A binder for this site on a DUF1364 domain-containing protein must recognize a surface made mostly of loops, where acidic and basic side chains lie close to an exposed aromatic ring. Charged groups are costly to strip of water unless they find partners, while a ring favors close, nonpolar company. The problem is to satisfy both within one small patch.

The target sequence is MKIVSKKLRDSARDQDCTLRLDGCRFSPEFTVLCHLPVGMKGVGLKSPDLFAVFGCDHCHAVIDGRAHGHYTEADLLRALAETQMIWVRMGLLKIQGVAA

The starting binder, a nanobody, is QVQLVESGGGSVQAGGSLRLSCAASGSVSSIEMVGWFRQAPGKEREGVAALDRDEGQPYYANSVKGRFTVSLDNAKNTVYLQMNSLKPEDTALYYCAARLRRKSPSETNRRYNYWGQGTQVTVSA

This is the structural model for those sequences.
């Protein structure tokens, strides 16, 4: 099952970076939806848009391996949790049995 | 609408401590977030810490976790950055900045629009 959503990708616009790695902008003007490096069968496939976080240009480059920087799986998990809660508040992620 | 004035910068030896203050005036009830940023010569500005005023939730860059603490005195409309175990790498011009609450549900711009003039922190080896 693919999860590709323009609304999720656009939702990162002007949002705070959730990664907050060293060198993070903390400022929202560079934020995009950053897919997490989760394992997928088939080389070249991106993670579903659901497994993504709001990340500034610096933090995005670090988790993609394009820039030097340290992060842990705990950093990624925290950023994912924060991003998903923001999606719930935006109404972009809805859970059956939970009031919006 | 909001003015921010930083104070508390100075020179210290490595391992020392400083406490920065950010006094807010004007439409202070409109402030959602106060953030601390820093810029060293030749580097881009980076975030250090931020505080959500309504929930009291602090956020820190990884390099300062456990060393820096952000806090708020609502009575004085002042946000503090307590900096402990300072390192030469912490040398920078430190700014405080404020982000206002959304004016409407449709507003998407969440930039920090109000900035102080900065206070210098110098940490010698």
């Amino acid at each position: 099952m693919k999860i590709v959503s323009k609304k999720l990708r656009d939702s990162a616009r002007d949002q705070d970076c959730t990664l907050r790695l060293d060198g993070c902008r903390f400022s929202p003007e560079f934020t995009v939806l950053c897919h997490l490096p989760v394992g997928m069968k088939g080389v070249g496939l991106k993670s579903p848009d659901l497994f993504a976080v709001f990340g500034c240009d610096h933090c995005h480059a670090v988790i993609d391996g394009r820039a030097h920087g340290h992060y842990t799986e705990a950093d990624l998990l925290r950023a994912l949790a924060e991003t998903q809660m923001i999606w719930v508040r935006m109404g972009l992620l809805k859970i059956q049995g939970v009031a919006a | 609408q909001v003015q921010l004035v930083e104070s508390g910068g100075g020179s210290v030896q490595a391992g020392g401590s400083l406490r920065l203050s950010c006094a807010a005036s004007g439409s202070v009830s409109s402030i959602e977030m106060v953030g601390w940023f820093r810029q060293a010569p030749g580097k881009e500005r980076e975030g250090v810490a931020a505080l959500d005023r309504d929930e009291g939730q602090p956020y820190y860059a990884n390099s300062v976790k456990g060393r820096f603490t952000v806090s708020l005195d609502n009575a004085k409309n002042t946000v503090y950055l307590q900096m402990n175990s300072l390192k030469p790498e912490d040398t920078a011009l430190y700014y405080c900045a404020a982000r206002l609450r959304r004016k409407s549900p449709s507003e998407t711009n969440r930039r920090y629009n109000y900035w102080g003039q900065g206070t210098q922190v110098t940490v010698s080896a």

Residues are numbered sequentially along each chain, not by an antibody convention. All structures and binding effects described here are computed predictions rather than measurements.

In the starting complex, binder F37, A50 and A61 surround target F26. Binder E44 forms a salt bridge with target R25, while binder E46, G47, N62 and S63 hydrogen-bond along the target loop from R20 to C24. Binder N62 also reaches D75 on a target helix, and binder K65 lies near the like charge of target R78. The binder's CDR2 meets target R20, and its CDR3 faces target D14, D16, P28 and E29. Each variant is built on the best design so far, and every replacement is in the binder.

The first variant combines Y59H and R99K. Y59, in CDR2, rests against target R20, and R99, in CDR3, forms a salt bridge with target D16. Checked computationally, the pair looks like a large step down in binding, and the starting design stays. No reliable bound arrangement emerges. Histidine offers less surface than tyrosine, and lysine keeps the charge of arginine without its hydrogen-bonding geometry, so either could be responsible.

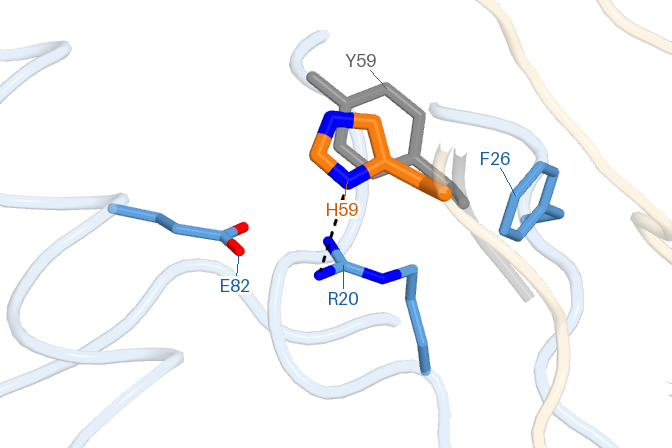
Y59H beside target R20, F26 and E82, with the old side chain in gray, the new one in orange and target residues in blue. Here and below, any dashes link polar atoms that lie close in one sampled model; some don't hold up in repeat predictions, and the text doesn't count them.

Y59E, made alone, exchanges the ring lying against target R20 for a carboxylate. This binder likely ranks far below the best design so far and is dropped. Its position on the target cannot be modelled with confidence. An acid might seem a natural partner for arginine, but the result suggests that a broad, uncharged surface matters more here than an opposite charge.

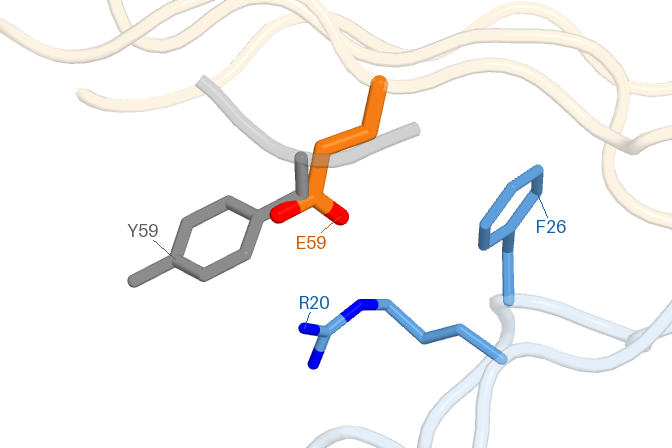
Y59E with target R20 and F26.

Y59L comes together with Y112K, again replacing the partner of target R20 and also a CDR3 tyrosine that grazes target F26. The variant's affinity is estimated to be much lower than that of the best design so far, and neither replacement is kept. The binding mode is again uncertain. Branched leucine may fit poorly against R20, or lysine may be unwelcome near the target's ring.

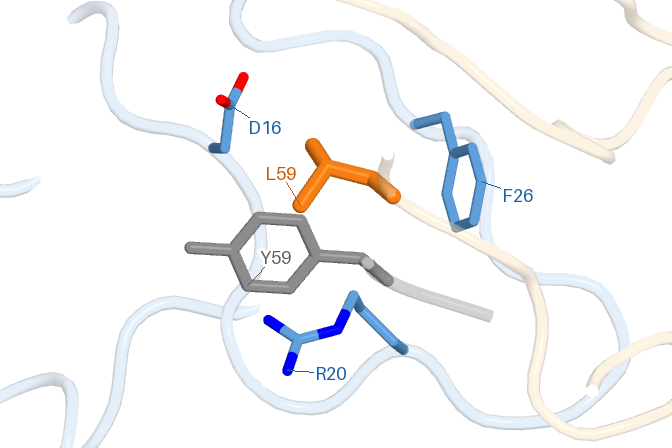
Y59L with target D16, R20 and F26.

The next variant makes two conservative replacements in CDR3, R102K and Y112F. R102 has no persistent partner on the target, and Y112 only brushes target F26. This binder should bind less avidly than the best design so far, which remains the starting sequence. The complex has no well-defined geometry, and the sparse original contacts do not explain the loss.

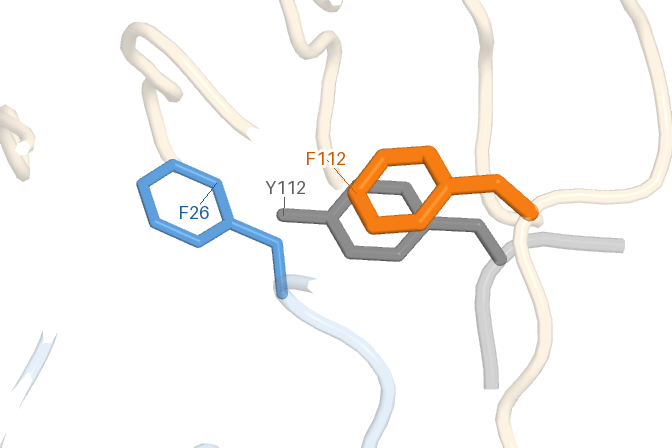
Y112F with target F26.

R111K alters a CDR3 arginine that lies against target P28 and E29. Introduced into the best design so far, it is predicted to strengthen binding, and it is carried forward. The lysine makes only light contact with target S27, P28 and E29, but binder N109 gains a backbone hydrogen bond to target D14. A slimmer side chain of the same charge may let the neighboring part of CDR3 settle more comfortably.

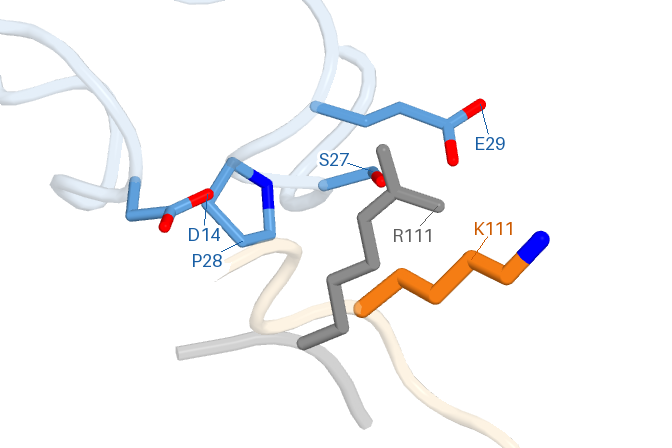
R111K with target D14, S27, P28 and E29.

R53L and T108G are then made together. R53, in CDR2, has no lasting contact with the target, and T108, in CDR3, skims target D14. The predicted direction of binding is upward, and both replacements join R111K in the best design so far. L53 stays clear of the target and G108 still only skims D14. Nearby, binder R110 gains a hydrogen bond to the backbone of target D14 and a salt bridge with target D16, while the N109 hydrogen bond disappears. Glycine may free the loop to rearrange, although its effect cannot be separated from that of the leucine.

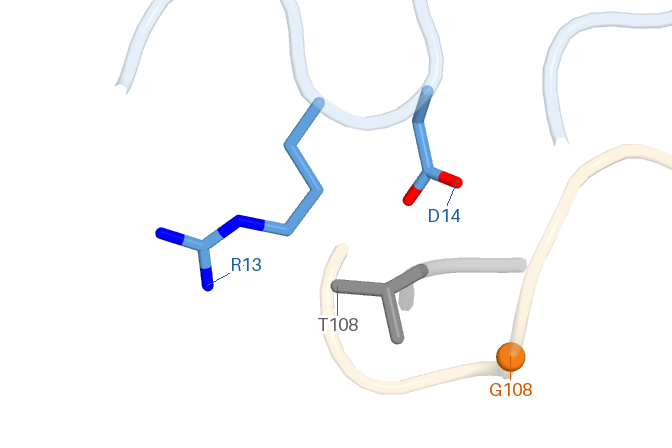
T108G with target R13 and D14.

Another variant pairs N109E with K111L. At this stage N109 lightly contacts target D14 and E29, and K111 lightly contacts E29. In the calculations, binding looks essentially unchanged, so the best design so far stands. E109 brushes target D14, and L111 brushes target S27 and E29. The pair shifts the charge unfavorably for an acidic patch, but these side chains probably engage it too loosely for that to matter much.

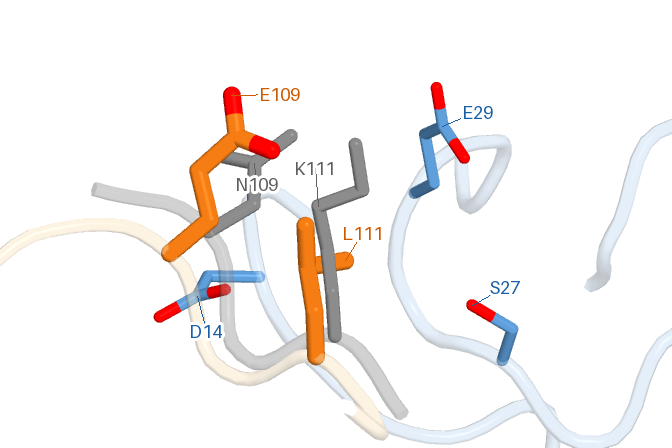
K111L and N109E with target D14, S27 and E29.

A50I and G108N enlarge two small residues, the CDR2 alanine that abuts target F26 and the glycine at the edge of target D14. With both, the binder likely falls well behind the best design so far, and the variant is discarded. No trustworthy complex is obtained. Isoleucine may crowd the space that F26 occupies, or asparagine may restrict a loop conformation available to glycine.

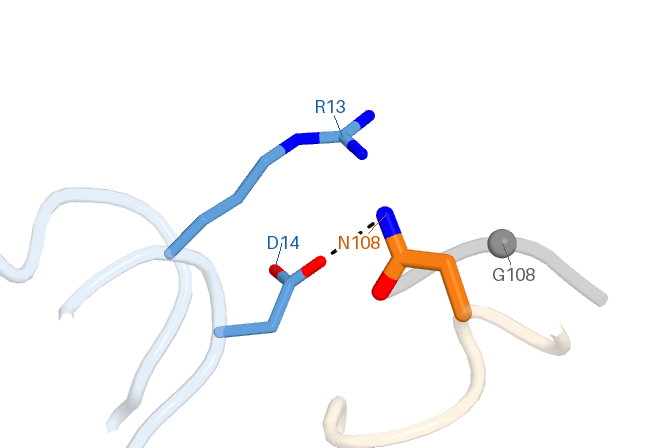
G108N with target R13 and D14.

R102P is combined with N109G. In the best design so far, R102 now forms a salt bridge with target D14, while N109 grazes target D14 and E29. The estimated affinity is lower, and the variant is set aside. P102 has no stable target contact, and G109 keeps only a faint one with D14. The lost salt bridge may contribute, but so may stiffening CDR3 at one point and loosening it at another.

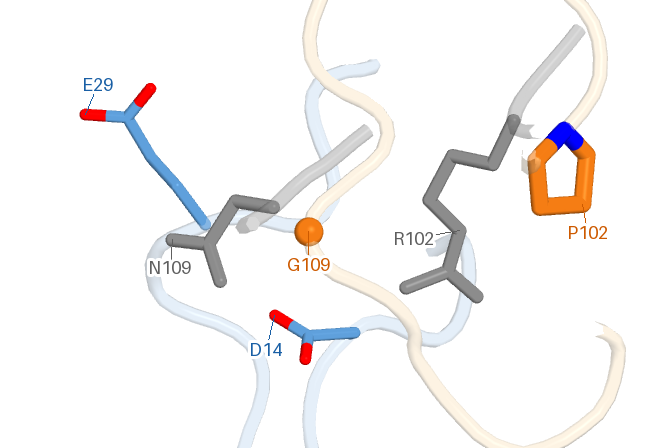
N109G and R102P with target D14 and E29.

Y59M and R102H replace the tyrosine against target R20 and the arginine paired with target D14. This binder should hold the target about as avidly as the best design so far, which is retained. H102 has no consistent partner, but M59 lies against target D16, R20 and F26. Binder Y60 gains a backbone hydrogen bond to target R20, binder N62 hydrogen-bonds to target R78, and binder R110 meets target P28. These gains may offset the missing salt bridge. Position 59 thus need not be aromatic in this setting, perhaps because long, flexible methionine can mold itself to the surface.

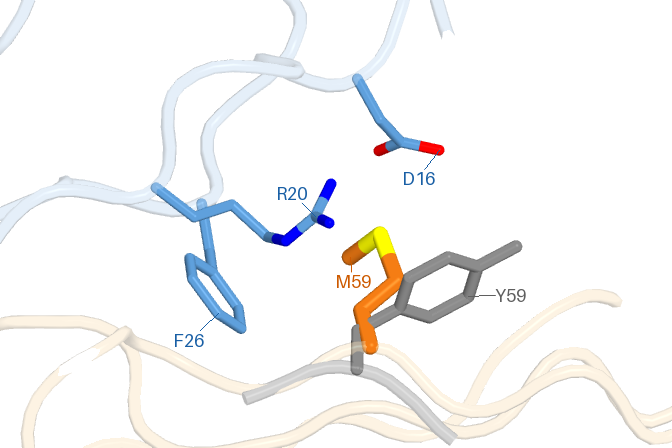
Y59M with target D16, R20 and F26.

R110N and Y112G shorten two CDR3 side chains. R110 engages both the backbone of target D14 and the carboxylate of target D16, whereas Y112 is marginally in touch with target F26. Placed in the best design so far, the pair is predicted to impair binding severely and is not kept. The model finds no dependable placement for the binder. Asparagine cannot form the salt bridge, and glycine removes a ring that may support the loop, so the cause remains open.

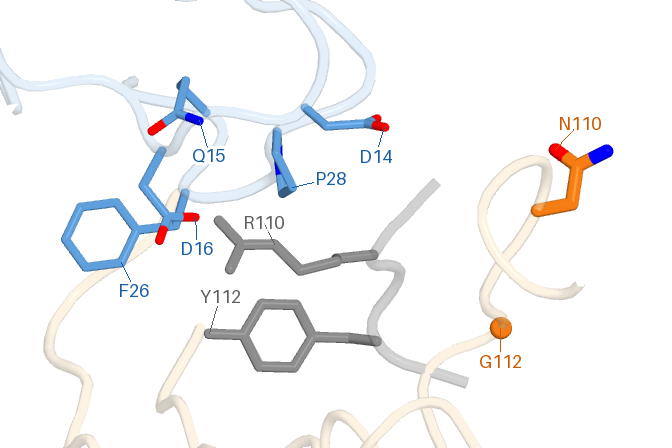
R110N and Y112G with target D14, Q15, D16, F26 and P28, the variant laid onto the earlier design's pose.

N109E appears next with R110K, replacing the asparagine that brushes target D14 and E29 and the arginine bonded to target D14 and D16. The computed effect on binding is roughly neutral, leaving the best design so far in place. E109 keeps the same light contacts, and K110 rests against target D14 and P28 without the arginine's polar bonds. The salt bridge from position 110 therefore appears dispensable, at least when a long side chain remains.

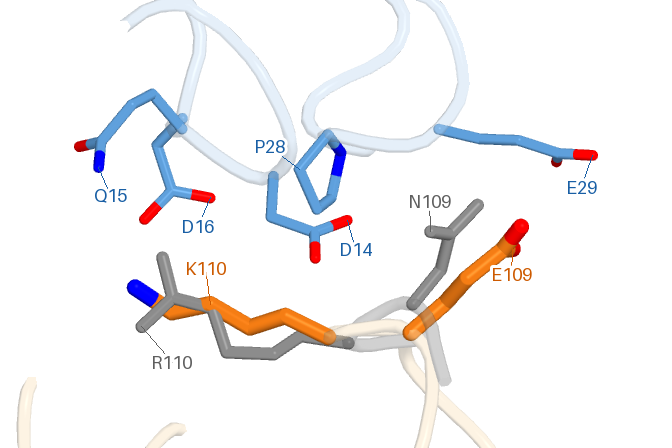
R110K and N109E with target D14, Q15, D16, P28 and E29.

R99Y and G108Y put tyrosines in place of the arginine paired with target D16 and the glycine beside target D14. On computational inspection this looks like a weaker binder, and it is not adopted. Y99 hydrogen-bonds to target D16 and meets target P28, while Y108 lies against target R13 and D14. Binder N109 and R110 gain backbone hydrogen bonds to D14, and R110 contacts P28 but loses its salt bridge with D16. Despite the new contacts, D16 is left without either charged partner, which may explain the decline, as may the bulk at position 108.

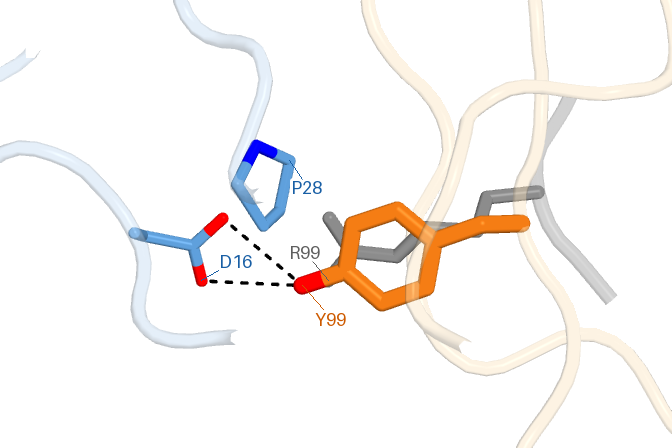
R99Y with target D16 and P28.

G108D and R110W replace the glycine near target D14 and the arginine that bonds to target D14 and D16. The resulting binder likely ranks below the best design so far and goes no further. D108 makes no sustained contact, and W110 leans on target D14 and P28. Adding an acid and removing a base probably suits this acidic patch poorly, and the loss of glycine or the size of tryptophan could also strain the loop.

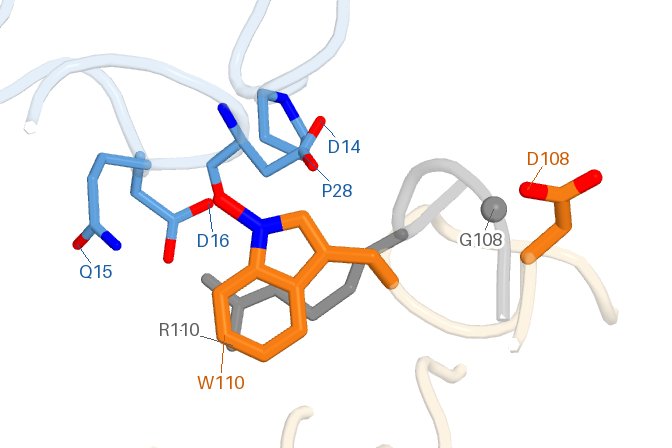
R110W and G108D with target D14, Q15, D16 and P28.

N109R and R110M move the arginine one place along CDR3. Beforehand, N109 grazes target D14 and E29, and R110 bonds to target D14 and D16. The variant's affinity is estimated to exceed that of the best design so far, and both replacements are carried forward. R109 forms a backbone-to-backbone hydrogen bond with target D14 and lies against D14 and P28. M110 only brushes target P28, which binder Y112 now contacts firmly, and binder R102 loses its salt bridge with D14. The pair seems to trade ion pairs for a closer fit while preserving net charge, though neither replacement is tested alone.

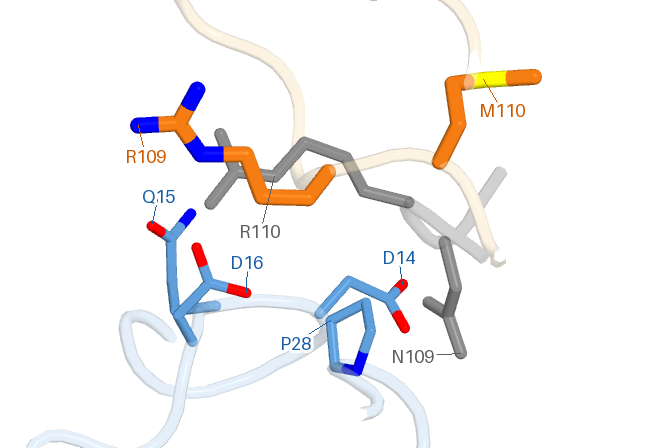
N109R and R110M with target D14, Q15, D16 and P28, the old binder laid onto the new pose.

G108F is paired with R109G. G108 skims target R13, D14 and Q15, while R109 holds the backbone of target D14 and contacts D14 and P28. This binder should bind far less avidly than the best design so far, and it is rejected. F108 reaches target M90, but G109 only grazes target D14 and Q15, and binder Y112 loses its contact with P28. The ring may pull the loop out of position, or removing the arginine may deprive it of an anchor.

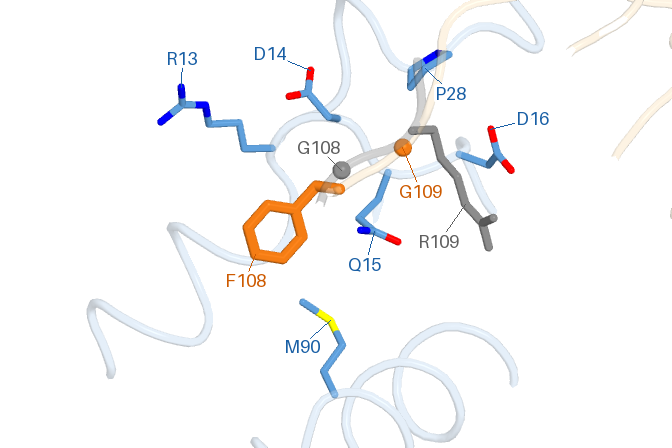
G108F and R109G with target R13, D14, Q15, D16, P28 and M90.

The best design overall carries R53L, T108G, N109R, R110M and R111K. It is predicted to bind far better than the starting nanobody, with a confidently modelled interface.

Its sequence is QVQLVESGGGSVQAGGSLRLSCAASGSVSSIEMVGWFRQAPGKEREGVAALDLDEGQPYYANSVKGRFTVSLDNAKNTVYLQMNSLKPEDTALYYCAARLRRKSPSEGRMKYNYWGQGTQVTVSA

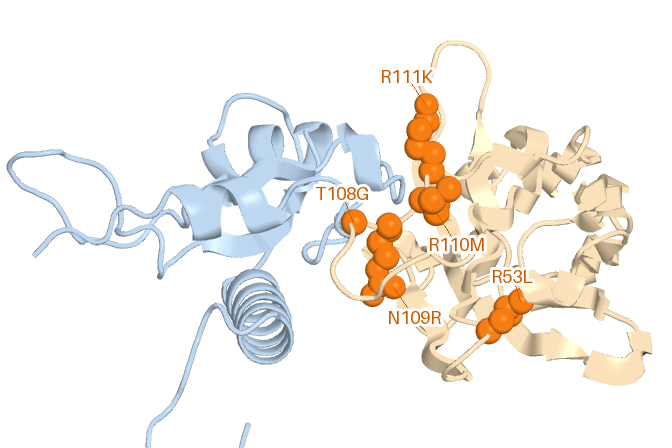
The final complex, with the target in pale blue, the binder in pale orange and side chains that differ from the start as orange spheres.

For this target, the predictions favor keeping the contacts present from the start: binder F37, a small A50 and A61 around target F26, binder E44 opposite target R25, and the hydrogen bonds from binder E46, G47, N62 and S63. Most of these are never varied, so their importance is inferred from the structures. Binder position 59 suits an uncharged side chain that covers target R20, either tyrosine or possibly methionine, and glutamate there is best avoided.

In CDR3, the predictions favor arginine at 99 to pair with target D16, glycine at 108, and arginine at 109 alongside methionine at 110 to fit against target D14 and P28. Lysine is preferred to arginine at 111, beside target E29, and tyrosine at 112 covers target P28. Variants that enlarge position 50 or 108, or replace R99 or Y112, all fare worse in the models, although each carries a second replacement. The computed preference is for a CDR3 that fits closely along the target loop, which extra salt bridges or bulk do not guarantee.